A lone tryptophan sits among loops rich in aspartate and glycine on the surface of our target, a plasmid pRiA4b ORF-3 family protein from an ANME-2 cluster archaeon. Facing these loops is a helical minibinder of 63 residues.

Target sequence: MEDEKVYMFKAALKHRKKSWFHIEIMGNQTLGDFDYIMREAFNHDIWDHLSEFFSGRAWKSKGYGEIDPDGGGSGSKKLIYQLALSEGDKLEYVYDFGDDIQHVITLESIAEPENEVEYPRIISRNKTR

Starting binder sequence: SFRDRLGQMPAATLKRFLKSLARNGETEKAIIVLNYLFATGKITEEEYREFRSYIEFHAALHQ

This is the structural model for those sequences.
Amino acid sequence: MEDEKVYMFKAALKHRKKSWFHIEIMGNQTLGDFDYIMREAFNHDIWDHLSEFFSGRAWKSKGYGEIDPDGGGSGSKKLIYQLALSEGDKLEYVYDFGDDIQHVITLESIAEPENEVEYPRIISRNKTR
Amino acid sequence: SFRDRLGQMPAATLKRFLKSLARNGETEKAIIVLNYLFATGKITEEEYREFRSYIEFHAALHQ
Repeated sequence: MEDEKVYMFKAALKHRKKSWFHIEIMGNQTLGDFDYIMREAFNHDIWDHLSEFFSGRAWKSKGYGEIDPDGGGSGSKKLIYQLALSEGDKLEYVYDFGDDIQHVITLESIAEPENEVEYPRIISRNKTR
Repeated sequence: SFRDRLGQMPAATLKRFLKSLARNGETEKAIIVLNYLFATGKITEEEYREFRSYIEFHAALHQ
């Protein structure tokens, strides 16, 4: 049931929150899939640098494991629905462990998927660039 | 800080981080991570030599 739902997140740069996107991803998709669309949305390098999602504040709360686009990181295969998130819950995401680019991600809704729509997808943004 | 974040990473994560830094030309940071792994007992002398060679190889690629 939850694995077949669509999770809509608002994702923003932690230190420039006007730079935000709405991202939809299914519960049966992975944090690796979420990482890819995050990199696409924020124009990060999709082929390099480590990233990680945290259950709360970056580097202070439990991390779900590193994601390496060139190989298997320990966090890449974790499923969205298995994070057991509720609407309003916040995660933090770090792109590039060297530069420590931090993002805040808020789960805004859980809904039924739309027919013939591919997920994950970017569905809106605050800024054009 | 950079060094404080190293204490938050498991050894396996640090090894991946070291390699990512080296591939990206962050040679000095890669060496810092390597020395942290060794000083904290997370790798052997043989592993140290292997990672050192990896860093040197990638440093040469960025010249």

Every structure and outcome here is a computed prediction, and none comes from a laboratory measurement.

At the start, the binder's R5 and M9 lie against that tryptophan, target W59. The binder's second helix presents F17 to target L50 and F97, while its T13, R16, R23 and N24 meet acidic side chains. Each trial makes substitutions in the running best, which is initially this starting binder.

## Trial 1: Three arginines

Q: What comes of R to V at position 5, R to Y at position 16 and R to K at position 23?

A: The combination is predicted to be harmful and is dropped. The arginines form salt bridges to the target: R5 with D100, R16 with E66 and D68, and R23 with D48. The variant has no reliable placement. Losing positive charge beside an acidic surface is a plausible cause, though no single substitution can be blamed.

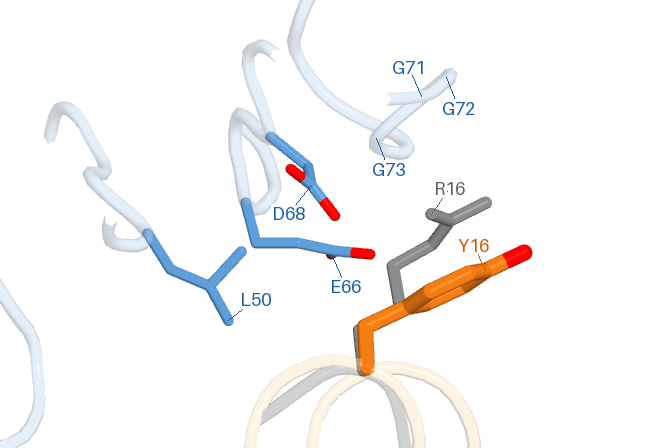
R to Y at position 16 is overlaid on the earlier pose, with the old side chain gray, the new one orange and target residues, including L50, E66 and D68, blue. Here and below, any dashes link polar atoms that lie close in one sampled model; the text goes by what most predictions agree on, which may be fewer bonds.

## Trial 2: Position 5

Q: How does R to E at position 5 fare alone?

A: The modelled interaction gets weaker, so R5 stays. From the first helix, this arginine lies against target W59, pairs with D100 and hydrogen-bonds to the backbone of F97. With glutamate, the binding geometry is uncertain. It cannot donate that hydrogen bond, and D100 probably repels it.

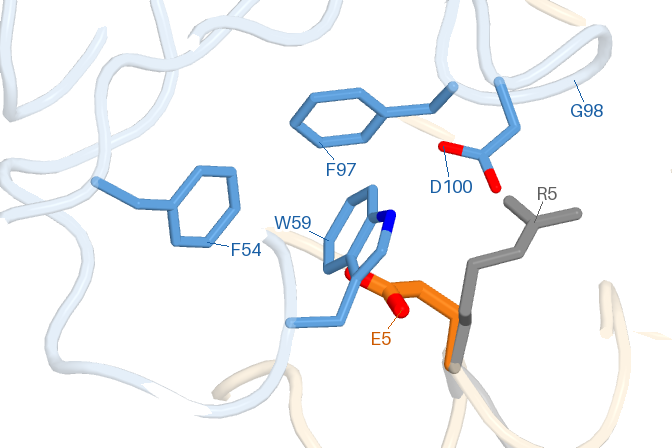
R to E at position 5 is overlaid on the earlier pose beside target W59, F97 and D100.

## Trial 3: A longer amide

Q: What does N to Q at position 24 do?

A: It is predicted to be helpful, and Q24 joins the running best. Asparagine, in the second helix, hydrogen-bonds to target D48 and rests against H49. Glutamine still touches H49 and moves its hydrogen bond there, while binder R16 gains packing against target D68. The extra methylene may let the helix settle more comfortably.

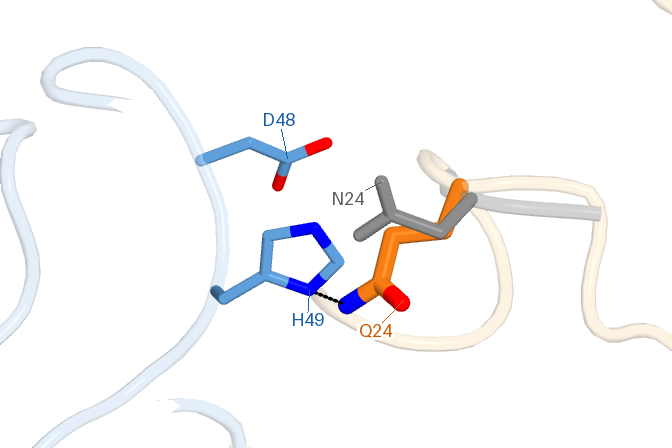
N to Q at position 24 is shown with target D48 and H49.

## Trial 4: Positions 2, 5 and 17

Q: What about F to M at position 2, R to M at position 5 and F to E at position 17?

A: The modelled interaction gets much weaker, and none is kept. In the running best, F2 touches target G98, and F17 covers target L50, F97 and G98. The variant cannot be placed with confidence. A carboxylate on that nonpolar patch is likely costly, but R5's salt bridge is given up at the same time.

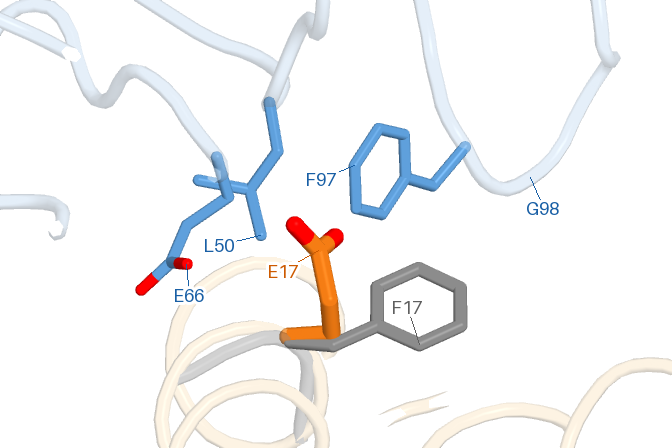
F to E at position 17 is overlaid on the earlier pose near target L50, F97 and G98.

## Trial 5: Position 16

Q: What is the effect of R to K at position 16?

A: Although it preserves the charge, this substitution is predicted to be harmful. In the running best, R16 stretches along target L50, G72 and G73 and pairs with E66, D68 and D70. Lysine retains only packing against E66 and the bridge to D68, although binder R23 picks up target D70. Arginine's broad guanidinium group seems better suited to clustered acids, and it stays.

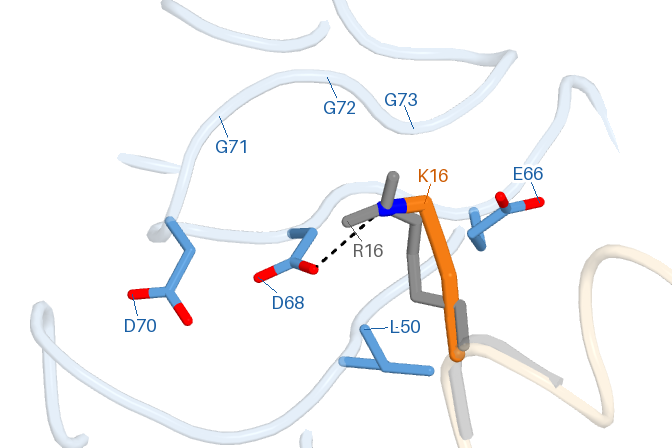
R to K at position 16 is shown among target L50, E66, D68 and D70.

## Trial 6: Positions 2, 17 and 20

Q: What follows from F to Y at position 2, F to R at position 17 and S to V at position 20?

A: The set is predicted to be very harmful and is discarded. Beforehand, binder F2 meets target G98, and binder S20 only grazes target D48, H49 and L50. Afterwards, no dependable pose emerges. Position 17 again trades a ring for a charge, suggesting that its nonpolar patch dislikes either sign, though neither trial isolates it.

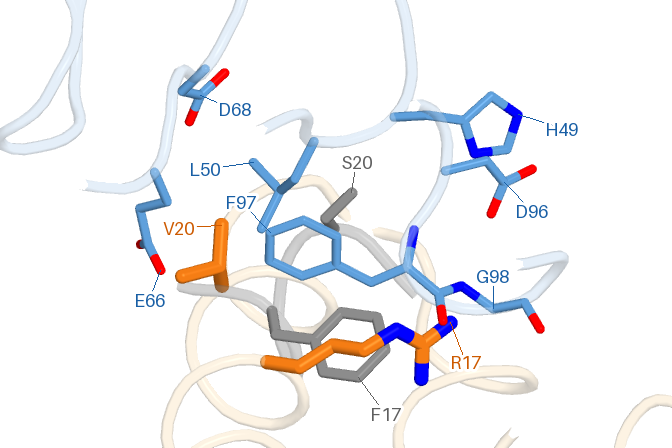
F to R at position 17 and S to V at position 20 are shown with target H49, L50 and F97.

## Trial 7: Position 9

Q: How does the design respond to M to I at position 9?

A: The modelled interaction gets much weaker, so methionine remains. M9 reaches from the loop after the first helix to target W59 and F97. The isoleucine variant has no trustworthy placement. A flexible, unbranched chain may fit against these rings in a way that a branched one cannot.

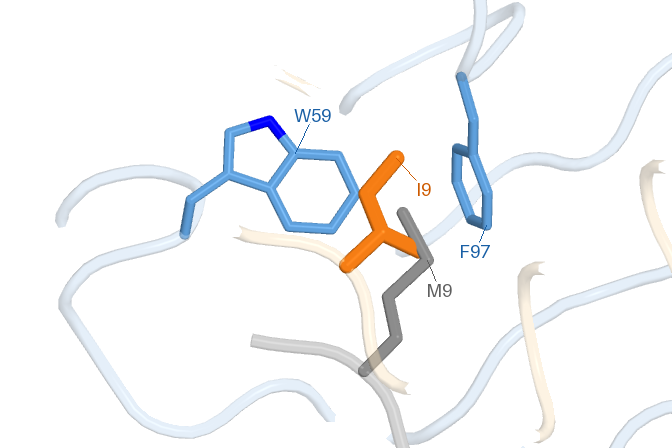
M to I at position 9 is shown with target W59 and F97.

## Trial 8: Positions 2, 9 and 20

Q: What happens with F to K at position 2, M to L at position 9 and S to P at position 20?

A: Together they are predicted to be very harmful, and the running best stands. The new contacts are uncertain. Leucine may fit target W59 and F97 less well than methionine, lysine removes the ring beside target G98, and proline can disrupt the binder's second helix. Any of these could contribute.

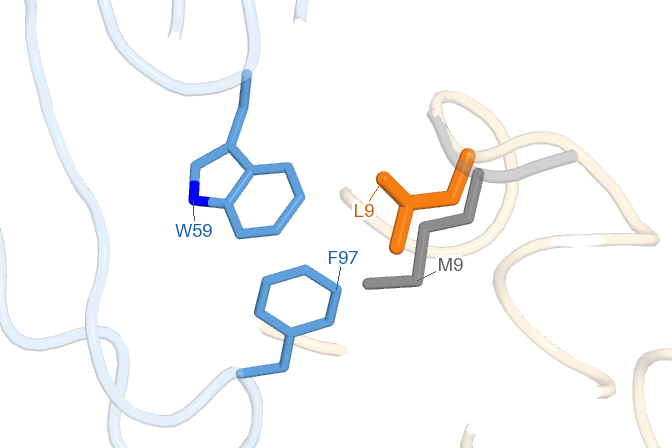
M to L at position 9 is overlaid on the earlier pose against target W59 and F97.

## Trial 9: Positions 8 and 26

Q: What do Q to M at position 8 and E to R at position 26 do together?

A: The modelled interaction gets stronger, and both are carried forward. Position 8 still lies against target W59, now with a less polar side chain. Binder E26, in a loop, has no steady partner, whereas R26 pairs with target D96 and D99. Binder K29 also gains a hydrogen bond to the backbone of target G98. Better packing, removal of an acid or the new bridges could each matter.

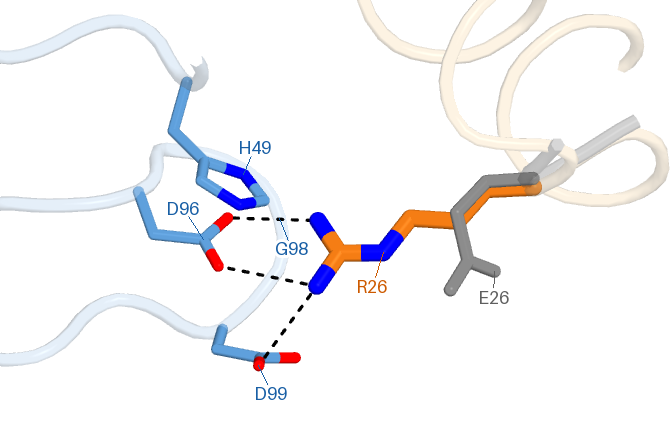
E to R at position 26 is shown with target H49, D96 and D99.

## Trial 10: Positions 9 and 24

Q: How do M to E at position 9 and Q to N at position 24 fare?

A: This pair is predicted to be very harmful and is rejected. No clear pose is found. Asparagine undoes the substitution that brought a hydrogen bond to target H49, while glutamate puts a charge where M9 meets target W59 and F97. Both may hurt, given the earlier single substitutions at these positions.

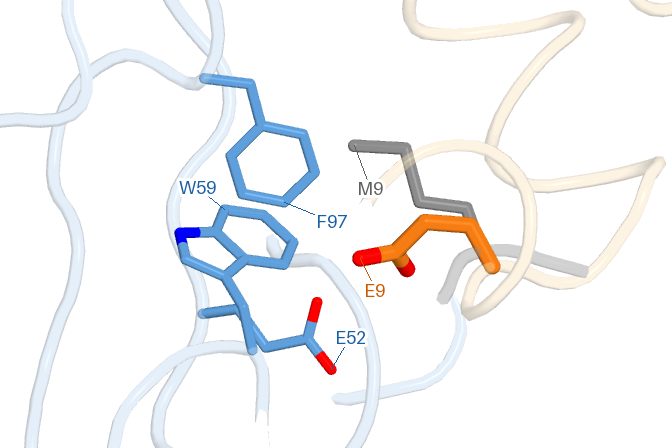
M to E at position 9 is overlaid on the earlier pose near target E52, W59 and F97.

## Trial 11: Positions 12, 17 and 42

Q: What results from A to E at position 12, F to L at position 17 and K to Q at position 42?

A: They are predicted to be helpful, and all enter the running best. Leucine keeps phenylalanine's contacts with target L50 and F97 but leaves G98, against which binder F2 now settles. Positions 12 and 42 have no lasting target contact before or after. A smaller nonpolar residue appears to suit position 17, though it cannot take sole credit.

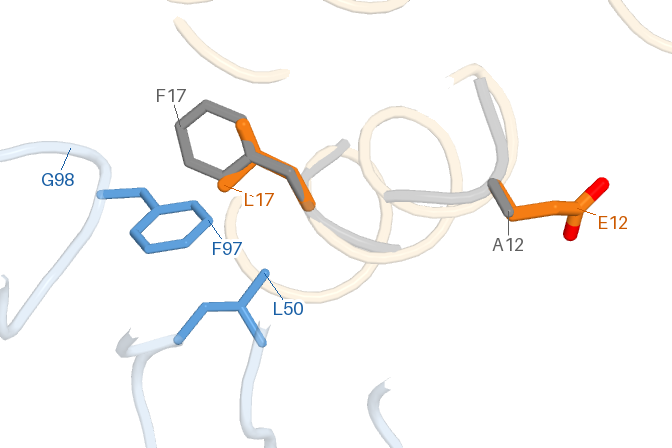
F to L at position 17 and A to E at position 12 are shown with target L50, F97 and G98.

## Trial 12: Isoleucine and asparagine

Q: What about M to I at position 8 and R to N at position 26?

A: The pair is predicted to be harmless, with no gain, so the running best is unchanged. Isoleucine still touches target W59. Asparagine gives up the bridges to target D96 and D99, binder K29 loses its own to D99, and binder Q24 leaves target D48. These losses do not explain the level result. Perhaps trial 9 owes more to removing E26 or making position 8 nonpolar than to salt bridges.

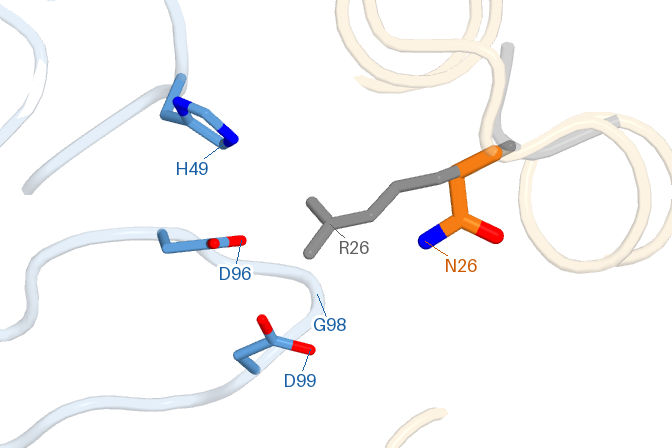
R to N at position 26 is shown with target H49, D96 and D99.

## Trial 13: Third and fourth helices

Q: What comes of N to Q at position 35, F to R at position 38 and S to A at position 53?

A: The modelled interaction stays about the same, and the set is not adopted. None of these positions steadily touches the target in either version. Binder R5 gains a hydrogen bond to the backbone of target G98, without evident benefit.

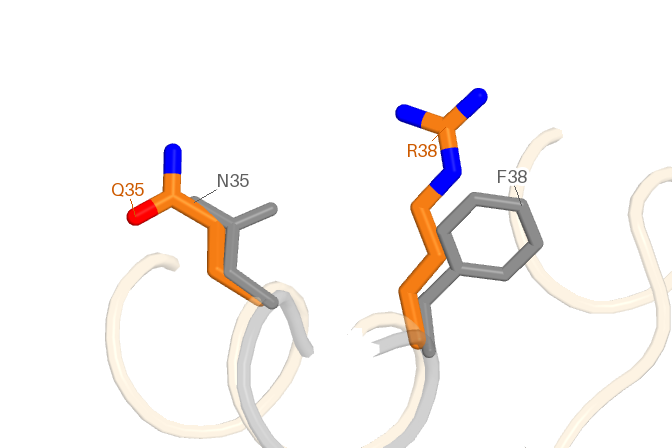
N to Q at position 35 and F to R at position 38 are shown, with no target residue near enough to draw.

## Trial 14: Positions 5, 16 and 21

Q: How do R to N at position 5, R to T at position 16 and L to F at position 21 play out?

A: The modelled interaction gets much weaker, and all are dropped. N5 still touches target W59 and hydrogen-bonds to D100, but lacks arginine's salt bridge and its bond to the F97 backbone. T16 touches only target L50, abandoning the acids. F21 presses on target G98, which leucine only brushes, and binder K29 trades its polar links to target G98 and D99 for packing against G98. A new hydrogen bond from binder Q24 to target D48 and the added packing apparently cannot offset these losses.

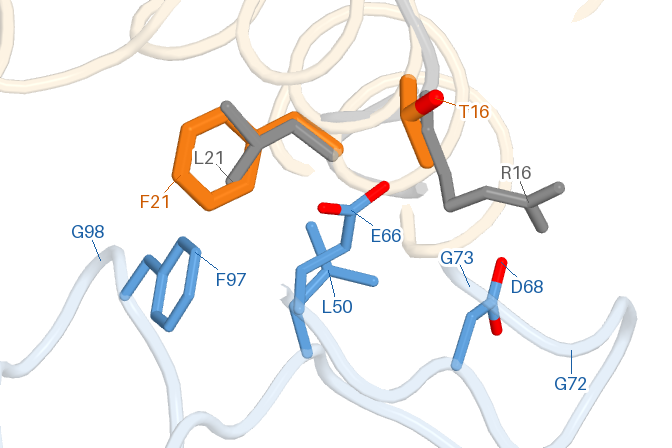
R to T at position 16 and L to F at position 21 are shown with target L50, E66, D68 and G98.

## Trial 15: Position 51

Q: What does F to L at position 51 do?

A: It is predicted to be harmless but brings no advantage, so F51 stays. Neither side chain makes steady contact with the target from the fourth helix, which probably explains the indifference.

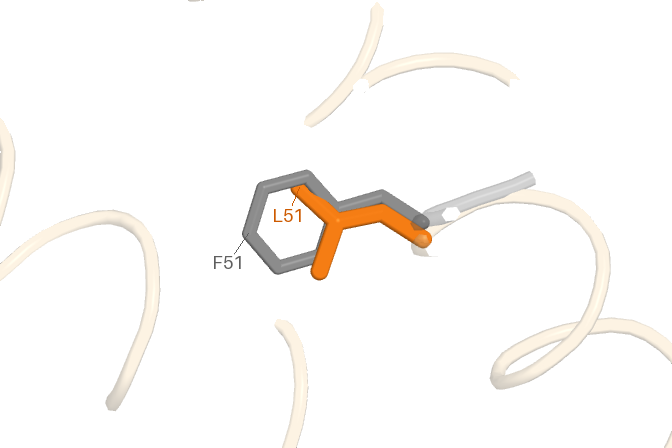
F to L at position 51 is shown, with no target residue close enough to appear.

## Trial 16: Positions 5 and 17

Q: What happens with R to E at position 5 and L to F at position 17?

A: They are predicted to be very harmful, and neither is kept. The variant's placement is unresolved. Phenylalanine, like leucine, covers target L50 and F97 in earlier designs, so suspicion falls mainly on the charge reversal beside target D100, already unfavorable alone in trial 2.

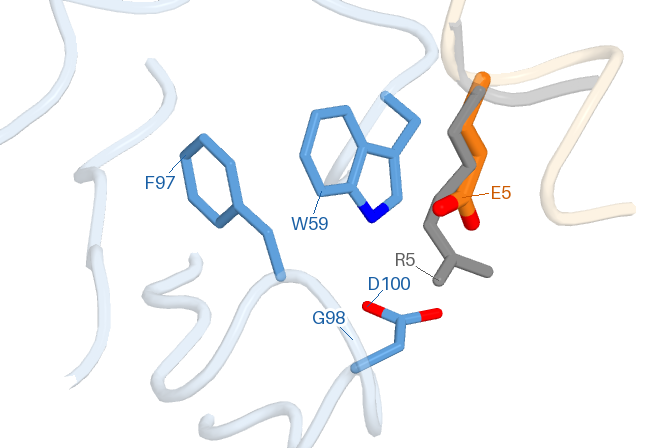
R to E at position 5 is overlaid on the earlier pose with target W59, F97, G98 and D100.

## Trial 17: Positions 24, 52 and 53

Q: What follows from Q to T at position 24, R to K at position 52 and S to A at position 53?

A: The modelled interaction gets stronger, making this the running best. Threonine keeps the packing against target D48 and H49 but loses glutamine's hydrogen bond. Binder S20 now bonds to the backbone of target H49, binder R26 also bonds to H49, and binder R23 pairs with target D48, while binder K29 loses its bridge to target D99. Positions 52 and 53 have no steady target partners. The shorter threonine may let its neighbors engage, although it is not tested alone.

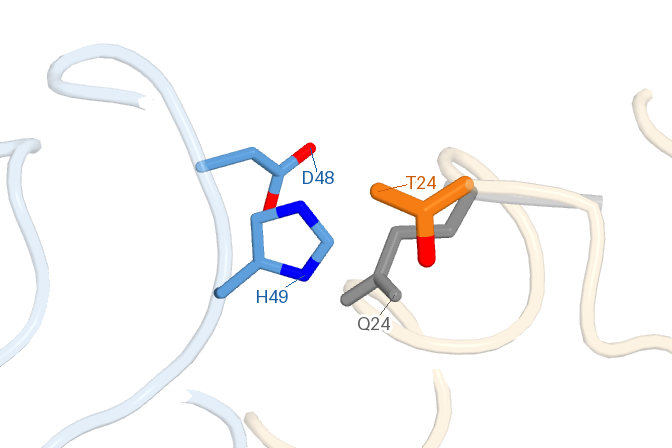
Q to T at position 24 is shown with target D48 and H49.

## Trial 18: Positions 2 and 5

Q: How do F to Y at position 2 and R to Q at position 5 fare?

A: The pair is predicted to be very harmful and is set aside. No convincing pose remains. Glutamine can form hydrogen bonds but cannot replace arginine's salt bridge to target D100. Tyrosine adds a hydroxyl to the ring beside target G98 and may share the blame.

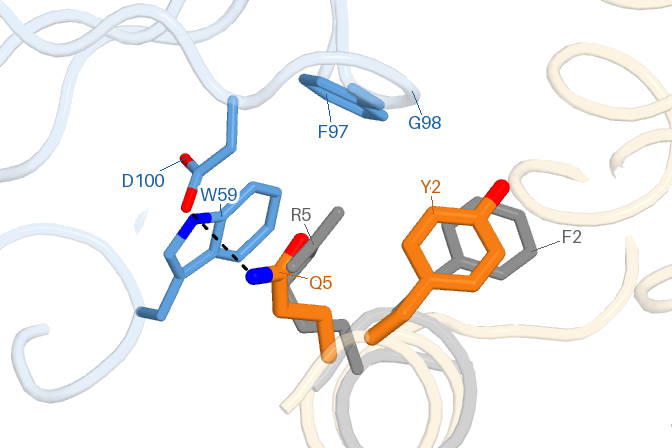
R to Q at position 5 and F to Y at position 2 are shown with target W59, F97, G98 and D100.

## What the target wants

The overall best is the design from trial 17. Its interface is confidently predicted, and its modelled interaction is much stronger than that of the starting binder. It carries E12, M8, L17, T24, R26, Q42, K52 and A53.

Final binder sequence: SFRDRLGMMPAETLKRLLKSLARTGRTEKAIIVLNYLFATGQITEEEYREFKAYIEFHAALHQ

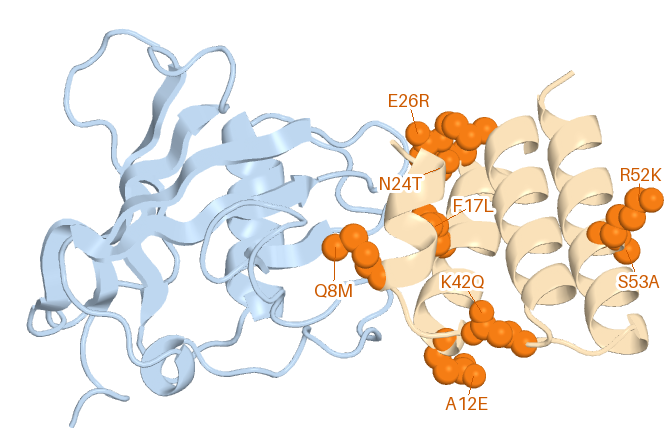
The whole final complex shows the target in pale blue and the binder in pale orange, with side chains that differ from the start as orange spheres.

The predictions favor arginines flanking a nonpolar center. Binder R5 ties together target W59, F97 and D100, and binder R16 reaches target D68 and D70, where even lysine does less well. Between them, the preference is for methionine at position 9, against target W59 and F97, and a nonpolar residue such as leucine at position 17, against target L50 and F97.

The edges appear more tolerant. Position 8 accepts methionine or isoleucine, and position 26 arginine or asparagine. Beside target D48 and H49, the best model uses small polar residues at positions 20 and 24, supported by R23.

The predictions argue against replacing R5 or R16, and against a branched residue at position 9. Less certainly, because the evidence comes from combined substitutions, they also disfavor charges at positions 9 and 17, proline at position 20, and an acid at position 26 facing the target's aspartates.